Designing an antibody against a DUF3630 domain-containing protein

The target, a DUF3630 domain-containing protein from the Rhizobium/Agrobacterium group: MTFSISKHDGRTHSLEFDETELPALREFLHSHFKEIDIQEHVIHDDVVIAGTRLLFYYEWDPCLISMDEEGGHLLDFIFTRLSAGET

The starting Fv (H: marks heavy-chain residues and L: light-chain residues, numbered sequentially along each chain; unprefixed residues are the target's): VH: QVQLVQSGAEVKKPGSSVKVSCKASGGSFSDGSISWVRQAPGQGLEWMGGIIPVVGLTNYAQKFQGRVTITADESTSTAYMELSSLRSEDTAVYYCARPHSVIFPHAGFGIWGQGTMVTVSS VL: DIQMTQSPSTLSASVGDRVTITCRASQSERKPLAWYQQKPGKAPKLLIYKDSNLLSGVPSRFSGSGSGTEFTLTISSLQPDDFATYYCQQKVNFRFTFGGGTKVEIK

Predicted complex (target, then binder):
């Protein structure tokens, strides 16, 4: 499993992963969160998970990028659960 | 077509700072990242850092951490790179670059500015 | 930051030769790699992304391959337009690293 997290400041964290991990990430998110809303754009998607806004940025590597402190905490939680082997 | 147009050549003294601009046209400025890459005469390419304007996320190469500041102004569709405490070895052509907007993922730097020569001499 | 080692640093070849350029990453993790061509006084030009995908308009004599920590760029039959410097590039954790470059010169 090749997830990594970077903490750039108090609001902006990024969860990076290989594109082959995308199905597992989607499955994890849908199994742990009831409401997921996606607004597609050309180079990124706006993703709302349980009222928390993230960017799904895929210009280079796929990654989720937080836009506020709540998003940062959410990405930290997701990384921690994925690193513990949960699906 | 997205184009990146950079500010003109500059001659600087050691210890000063330089700020190079990179204006994007022909596409959405916020849709992708902008990186800065330099090349000293006769030398290879060096990635300095980059910015994702939509969130303001910046990352810098370790070599330039503390001396480089990259910013973006969405209202003018312009990114900036400022390098401080200039030394003679900072003499180089400075490029801005961004991924090609139609190739996903792992697009590489498909769109480049024309380059800005910065000469540091006493 | 990942260290990228590119070899050879200079290569002398004739038109029609098969040319192979190698790039090695300092880490064994699989990460996608790009190849660029640069001619003097010009910005680099993207040739290949994600190891082996040719950008639209790049001649089919160019090919890329690789896995693990080793990647190659191959020019199957060198043409006069191909005398240039070639660079590899990888991204890890929003940080990019270029190889040192390979100058392909006329023999």
């Amino acid at each position: 499993m090749t997830f990594s997290i970077s903490k750039h400041d108090g609001r902006t964290h990024s969860l990076e992963f290989d594109e082959t991990e995308l199905p597992a990430l989607r499955e994890f998110l849908h199994s742990h969160f009831k409401e997921i809303d996606i607004q597609e754009h050309v180079i990124h998607d706006d993703v709302v998970i349980a009222g928390t806004r993230l960017l799904f940025y895929y210009e280079w590597d796929p990654c989720l990028i937080s836009m506020d402190e709540e998003g940062g905490h959410l990405l930290d939680f997701i990384f921690t659960r994925l690193s513990a082997g949960e699906t | 077509q997205v184009q990146l147009v950079q500010s003109g050549a500059e001659v600087k003294k050691p210890g000063s700072s330089v700020k190079v601009s990179c204006k994007a046209s022909g596409g959405s400025f916020s849709d992708g990242s902008i990186s800065w890459v330099r090349q000293a005469p006769g030398q290879g390419l060096e990635w300095m850092g980059g910015i994702i304007p939509v969130v303001g996320l910046t990352n810098y190469a370790q070599k330039f951490q503390g001396r480089v500041t990259i910013t973006a102004d969405e209202s003018t569709s312009t990114a900036y790179m400022e390098l401080s405490s200039l030394r003679s070895e900072d003499t180089a052509v400075y490029y801005c670059a961004r991924p090609h907007s139609v190739i996903f993922p792992h697009a590489g730097f498909g769109i480049w500015g024309q380059g800005t020569m910065v000469t540091v001499s006493s | 930051d990942i260290q990228m080692t590119q070899s050879p640093s200079t290569l002398s070849a004739s038109v029609g030769d098969r040319v192979t350029i190698t790039c090695r990453a300092s880490q064994s993790e699989r990460k996608p790699l790009a190849w660029y061509q640069q001619k003097p006084g010009k910005a680099p030009k993207l040739l290949i992304y994600k190891d082996s995908n040719l950008l639209s308009g790049v001649p089919s004599r160019f090919s890329g391959s690789g896995s693990g920590t080793e990647f190659t760029l191959t020019i199957s039959s060198l043409q006069p337009d191909d005398f240039a410097t070639y660079y590899c590039q990888q991204k890890v954790n929003f940080r990019f690293t270029f190889g040192g470059g390979t100058k392909v010169e006329i023999k």

All structures and outcomes here were predicted by computation, and none was measured.

1. The first trial changed H:Phe104 to Leu and H:Pro105 to Lys in CDR-H3. The phenylalanine had rested against Val42, Ile43, Tyr58 and Glu59, while the proline only grazed the target. With these replacements, the binder was predicted to grip about as well as before, so the starting design remained the parent. Leucine lost most of the ring's contacts, but lysine lay against Tyr58 and made a backbone hydrogen bond with Glu59, perhaps compensating.

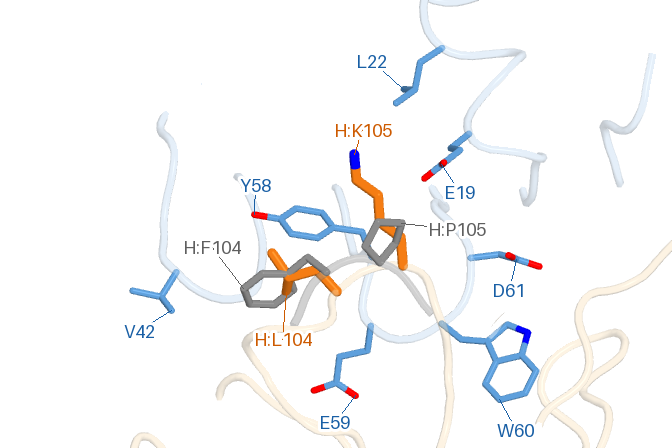
H:Pro105 to Lys and H:Phe104 to Leu near Val42, Tyr58 and Glu59, with old side chains gray, new ones orange and target residues blue. Only one of the repeated predictions is pictured each time, with dashes for its possible hydrogen bonds; a bond that most other predictions lack is treated as absent in the text.

2. Next came H:Asp31 to Glu, H:Val102 to Gly, H:Phe104 to Arg and L:Pro32 to Tyr. Besides the phenylalanine's contacts, H:Asp31 had touched Ile43, L:Pro32 had brushed Asp61, and H:Val102 had no lasting partner. Predicted binding showed a gain, and this became the parent. Arginine stayed against Tyr58 and hydrogen-bonded to the Val42 backbone, while Glu kept the Ile43 contact. A long side chain with a polar tip may suit position 104, though no replacement was tested alone.

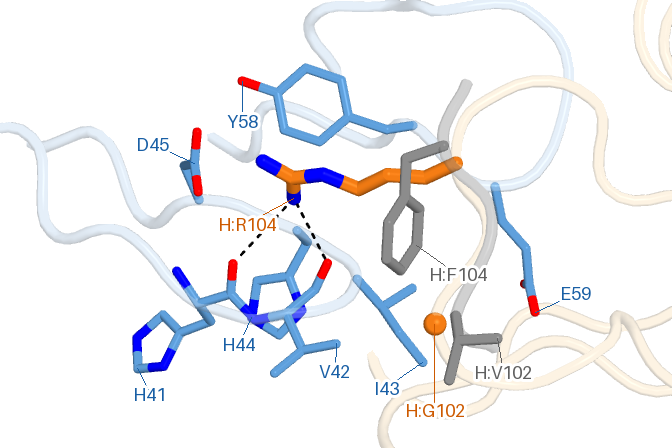
H:Phe104 to Arg and H:Val102 to Gly near Val42, Asp45 and Tyr58.

3. This trial combined H:Ile52 to Asp, H:Asn59 to Tyr, L:Tyr32 to Ile and L:Phe94 to Leu. H:Ile52 had sat against Tyr57 and Trp60, and L:Phe94 against His8, Ser14, Trp60 and Cys63; the other two made only glancing contact. Affinity was predicted to fall sharply. The variant could not be placed reliably, but putting a charge against aromatic rings at position 52 is a plausible cost.

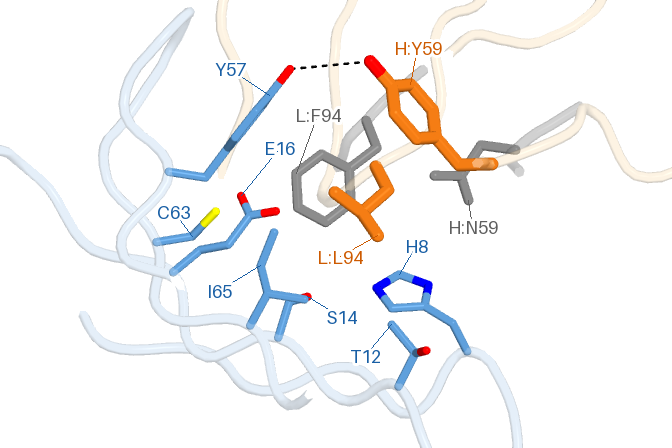
L:Phe94 to Leu and H:Asn59 to Tyr near His8, Ser14 and Cys63.

4. The replacements H:Glu31 to His and H:Val55 to Glu altered residues that touched Ile43 and Ile65, respectively. The modelled complex appeared less stable than the parent's. Its geometry was uncertain, though a carboxylate would probably be a poor neighbor for the greasy Ile65.

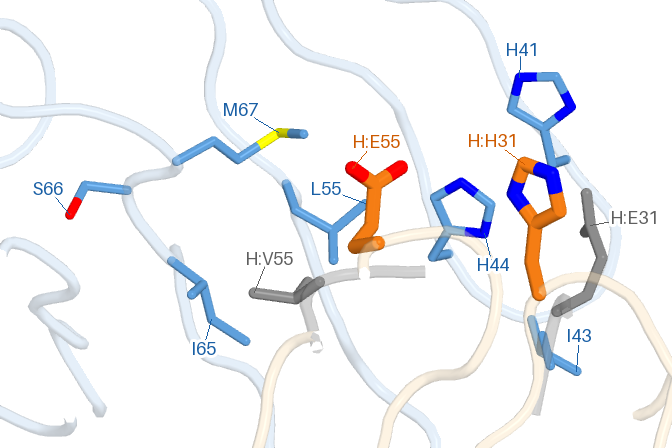
H:Val55 to Glu and H:Glu31 to His near Ile43, Ile65 and Met67.

5. Here H:Pro99 to Gln, at a residue lying against Glu59, accompanied L:Phe94 to Tyr, in the patch around His8 and Cys63. The binder was predicted to grip worse. Glutamine kept the Glu59 contact, but tyrosine touched Glu16 and Trp60, giving up His8, Ser14 and Cys63. The added hydroxyl may not fit where the plain ring sat.

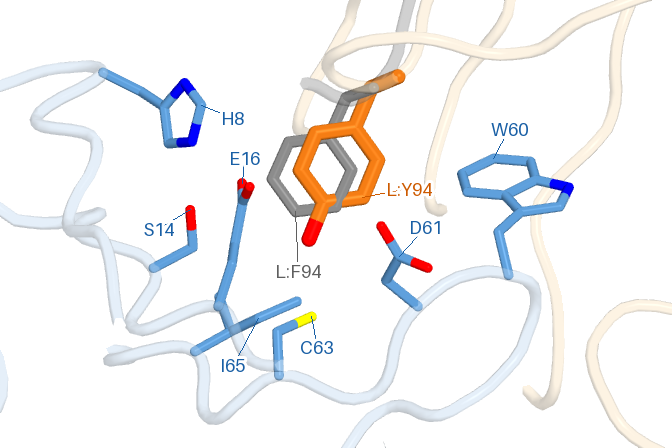
L:Phe94 to Tyr near His8, Glu16, Trp60 and Cys63.

6. The next set was H:Ser33 to Glu, L:Arg30 to Ser and L:Val92 to Tyr. H:Ser33 had hydrogen-bonded to Glu59 and Trp60, L:Arg30 had reached Phe17 and the Thr2 backbone, and L:Val92 had no stable contact. Computed binding showed a loss against the parent. No dependable structure emerged, but a glutamate beside Glu59 would probably repel it.

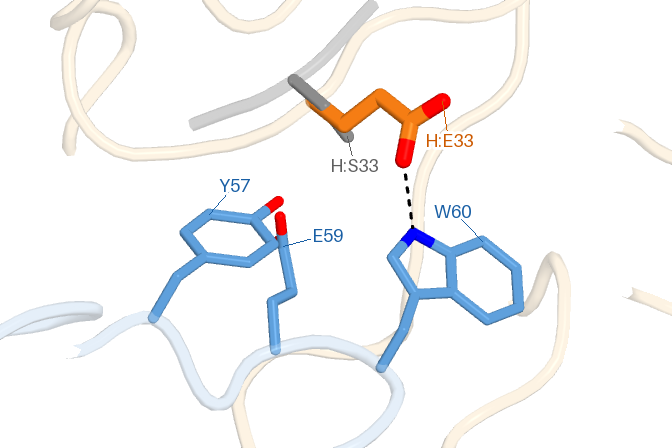
H:Ser33 to Glu near Tyr57, Glu59 and Trp60.

7. This trial paired H:Gly32 to Ser with L:Phe94 to Val. The glycine had skimmed Ile43 and Glu59, and the phenylalanine still occupied its patch by His8. Affinity was expected to fall. The binder's placement was unresolved, although valine may be too short to span that patch.

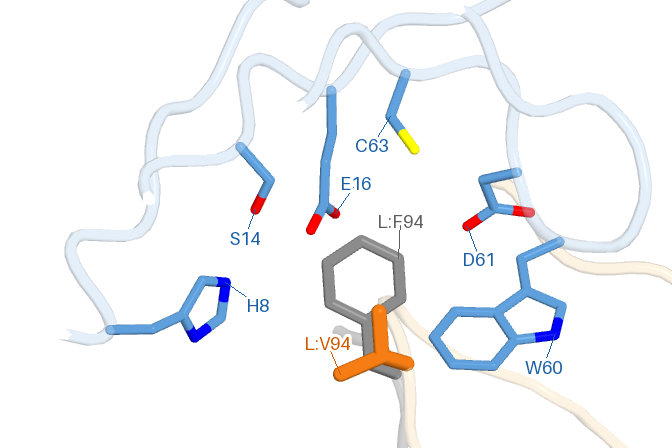
L:Phe94 to Val near His8, Ser14, Trp60 and Cys63.

8. Then came H:Leu57 to Arg, H:His106 to Leu, L:Arg30 to Phe and L:Lys91 to Arg. H:Leu57 had touched His8 and Thr12, and H:His106 had hydrogen-bonded to the backbone of Glu59 and Trp60. L:Arg30 had met Thr2 and Phe17, and L:Lys91 had formed a salt bridge with Asp61. The predicted complex looked less stable. Without a trustworthy arrangement of the chains, the cause could not be traced.

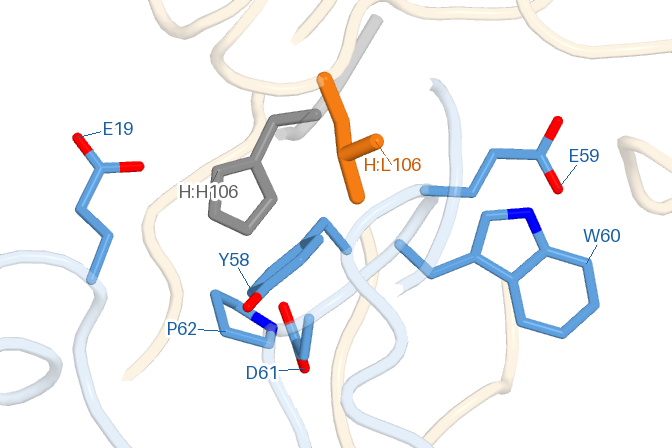
H:His106 to Leu, overlaid on the parent's pose, near Glu59, Trp60 and Asp61.

9. L:Lys91 to Arg returned, now with H:Val54 to Ile, H:Pro105 to Phe and L:Asn93 to Gly. The lysine had paired with Asp61, and the proline had touched Glu19 and Pro62. The valine had only grazed Leu55 and Met67, and the asparagine Glu16 and Asp61. The binder was predicted to grip better and became the parent. Isoleucine reached His44 and Leu55, phenylalanine added Tyr58, and arginine kept the salt bridge. H:Glu31 also gained hydrogen bonds to Ile43 and His44. The larger hydrophobic side chains probably filled spare room.

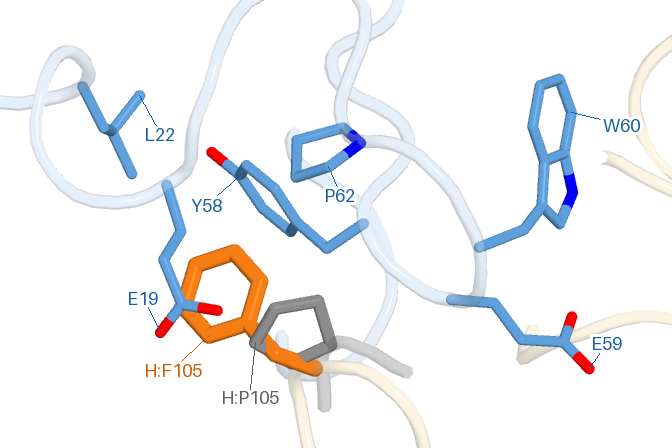
H:Pro105 to Phe near Glu19, Tyr58 and Pro62.

10. This trial made H:Val55 to Ile, H:Leu57 to Phe and H:His106 to Pro. The old residues had touched Ile65, touched His8, and hydrogen-bonded to Glu19 and Glu59, respectively. Modelled binding showed a gain, and the set was carried forward. Isoleucine added Met67 and phenylalanine added Thr12. Proline settled against Ile43 and Glu59, with a backbone hydrogen bond to Trp60, which also gained H:Ala107, L:Tyr32 and L:Gln89 as neighbors. Broader nonpolar contact and a stiffer loop may both have helped.

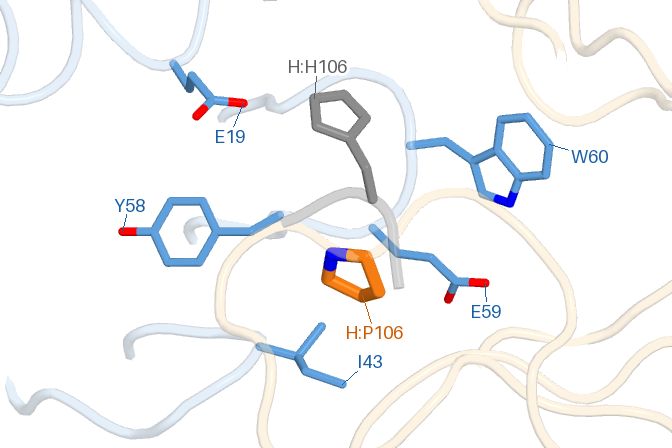
H:His106 to Pro near Ile43, Glu59 and Trp60.

11. Next were H:Phe105 to Asn, H:Ala107 to Asn, L:Arg91 to His and L:Gly93 to Arg. The phenylalanine had covered Glu19, Tyr58 and Pro62, the alanine and arginine had touched Trp60, and the arginine had also paired with Asp61. The glycine had hardly reached Glu16. Affinity was predicted to hold steady, and the parent stayed. The asparagines hydrogen-bonded to the target backbone across Tyr58 to Trp60, and L:Arg93 formed a salt bridge with Glu16. These polar gains apparently only balanced the lost ring packing and Asp61 salt bridge.

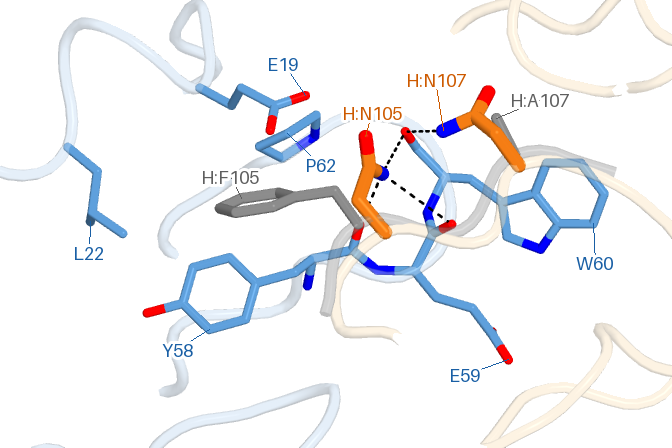
H:Phe105 to Asn and H:Ala107 to Asn near Tyr58, Glu59 and Trp60.

12. This set comprised H:Ser33 to Asn, H:Phe57 to Leu and L:Phe96 to Thr. The serine had hydrogen-bonded to Tyr57 and Glu59, H:Phe57 had covered His8 and Thr12, and L:Phe96 had touched Trp60. The computed complex appeared much less stable. Asparagine kept Glu59 but lost the Tyr57 bond, leucine lost Thr12, and threonine still met Trp60. H:Pro106 also left Ile43, so several small disruptions may have added up.

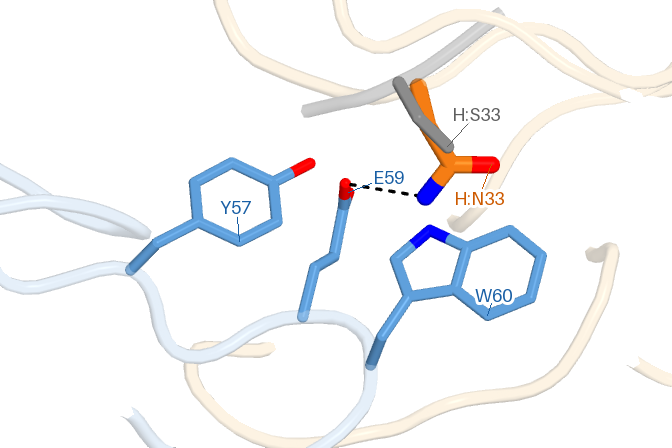
H:Ser33 to Asn near Tyr57, Glu59 and Trp60.

13. H:Glu31 to Asp and H:Arg104 to Thr came together. The glutamate had hydrogen-bonded to Ile43 and His44. The arginine, though near the like-charged Arg26, had bonded to the His41 and Val42 backbone, paired with Asp45 and leaned on Tyr58. The binder was predicted to grip far worse. Both new residues made only faint contact, suggesting that the shorter side chains could not reach those partners.

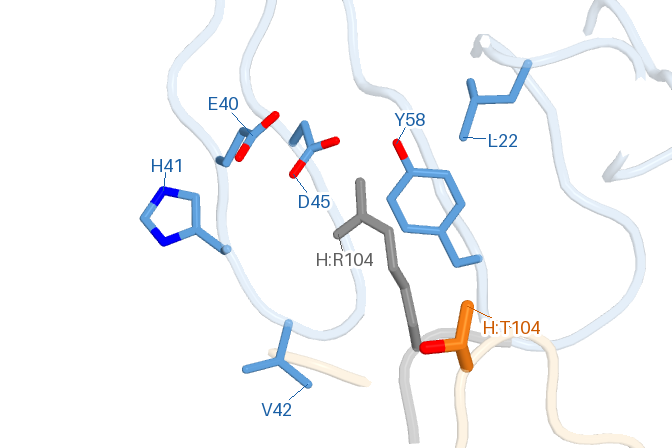
H:Arg104 to Thr near His41, Val42, Asp45 and Tyr58.

14. H:Ser33 to Asn reappeared with H:Arg104 to Lys, H:Phe105 to Ile and H:Ala107 to Thr. The parent's residues had engaged Tyr57 and Glu59; His41, Val42, Asp45 and Tyr58; Glu19, Tyr58 and Pro62; and Trp60, respectively. Predicted binding showed a large loss. Lysine kept the salt bridge but dropped the Val42 bond, and threonine lost Trp60. Most other contacts at these positions survived, so the size of the loss was not well explained.

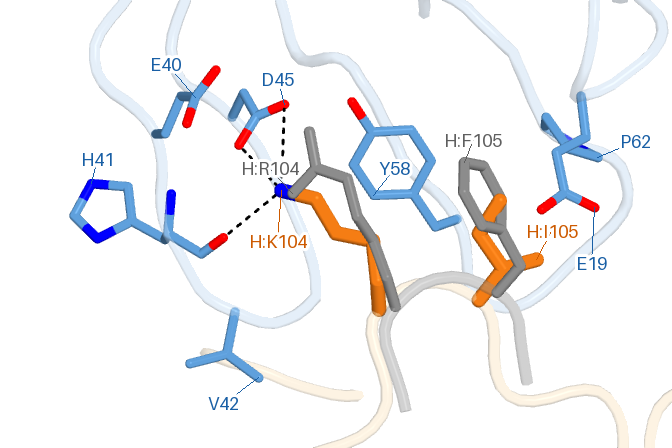
H:Arg104 to Lys and H:Phe105 to Ile near Val42, Asp45, Tyr58 and Pro62.

15. This trial tested H:Gly32 to Arg and H:Gly108 to Lys. The first glycine had brushed Ile43, Tyr57 and Glu59, and the second Trp60. Affinity was expected to fall. Neither new charge found an acidic partner. Arginine lay against Ile43 while H:Pro106 lost that contact and H:Ala107 left Trp60, which suggests crowding.

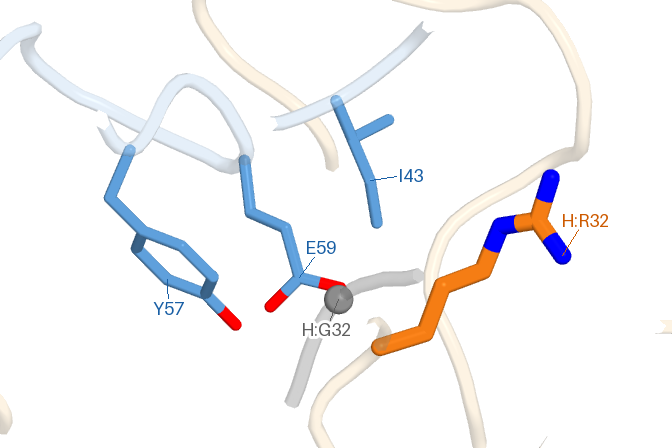
H:Gly32 to Arg near Ile43, Tyr57 and Glu59.

16. The replacements here were H:Ile54 to Ala, H:Phe105 to Thr and L:Ala34 to Ser. The isoleucine had touched His44 and Leu55, the phenylalanine Glu19, Tyr58 and Pro62, and L:Ala34 Trp60. The modelled complex appeared far less stable. All these contacts faded or vanished, and the binder shifted. Unlike the earlier asparagine at 105, threonine supplied no hydrogen bonds in exchange, so the lost packing probably went unrepaid.

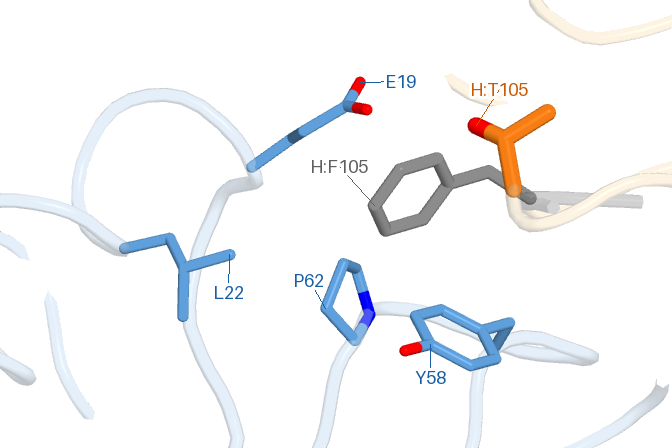
H:Phe105 to Thr near Glu19, Tyr58 and Pro62.

17. This trial joined H:Phe109 to Tyr with L:Phe96 to Ile. The heavy-chain ring had grazed Trp60, and the light-chain ring had rested on it. The binder was predicted to grip better and became the parent. The new residues' contacts did not explain this, since tyrosine only brushed Glu59 and isoleucine had no steady partner. The benefit may have been indirect: H:Glu31 gained Val42 and H:Pro99 gained Ile43, although L:Arg91 lost its salt bridge.

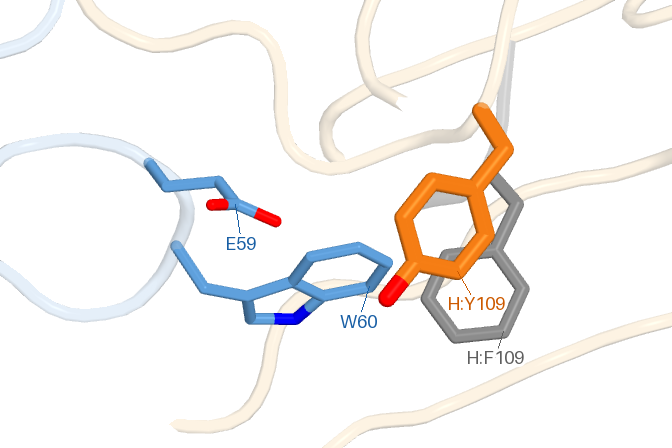
H:Phe109 to Tyr near Glu59 and Trp60.

The best design carried the replacements from trials 2, 9, 10 and 17. It was predicted to bind far better than the start, with a confidently modelled interface.

Its sequence: VH: QVQLVQSGAEVKKPGSSVKVSCKASGGSFSEGSISWVRQAPGQGLEWMGGIIPIIGFTNYAQKFQGRVTITADESTSTAYMELSSLRSEDTAVYYCARPHSGIRFPAGYGIWGQGTMVTVSS VL: DIQMTQSPSTLSASVGDRVTITCRASQSERKYLAWYQQKPGKAPKLLIYKDSNLLSGVPSRFSGSGSGTEFTLTISSLQPDDFATYYCQQRVGFRITFGGGTKVEIK

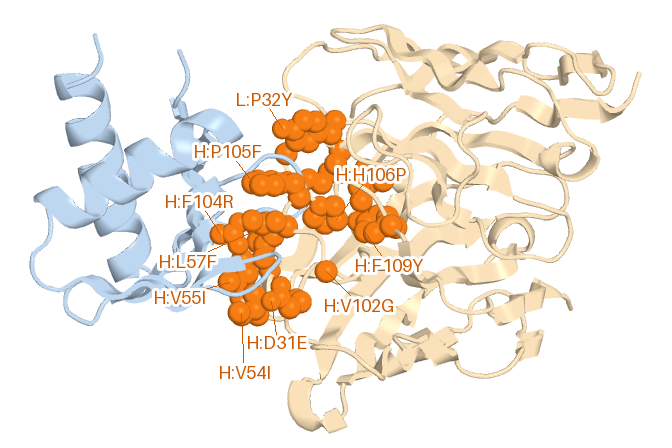
The whole final complex, with the target pale blue, the binder pale orange and side chains that differ from the start as orange spheres.

Since replacements always came in groups, preferences at single positions are inferences. The predictions favor a binder that wraps the target's stretch from Tyr57 to Pro62. Small H:Ser33 hydrogen-bonds to Tyr57 and Glu59, H:Phe105, H:Pro106 and H:Ala107 fit along the loop, and L:Tyr32, L:Gln89 and L:Arg91 surround Trp60. The stretch from His41 to Asp45 favors long polar side chains, Glu at H:31 and Arg at H:104, while L:Lys50 pairs with Glu19. Hydrophobic residues suit the remaining surface: Ile at H:52, H:54 and H:55 against Tyr57, Leu55, Ile65 and Met67, and Phe at H:57 and L:94 by His8.

The predictions disfavor acidic residues at H:33, H:52 and H:55, bulky charges at the glycines H:32 and H:108, shortening H:31 and H:104 together, and giving up packing at H:54 or H:105 with nothing in return. Every variant that replaced H:Ser33 or L:Phe94 was also predicted to bind less well.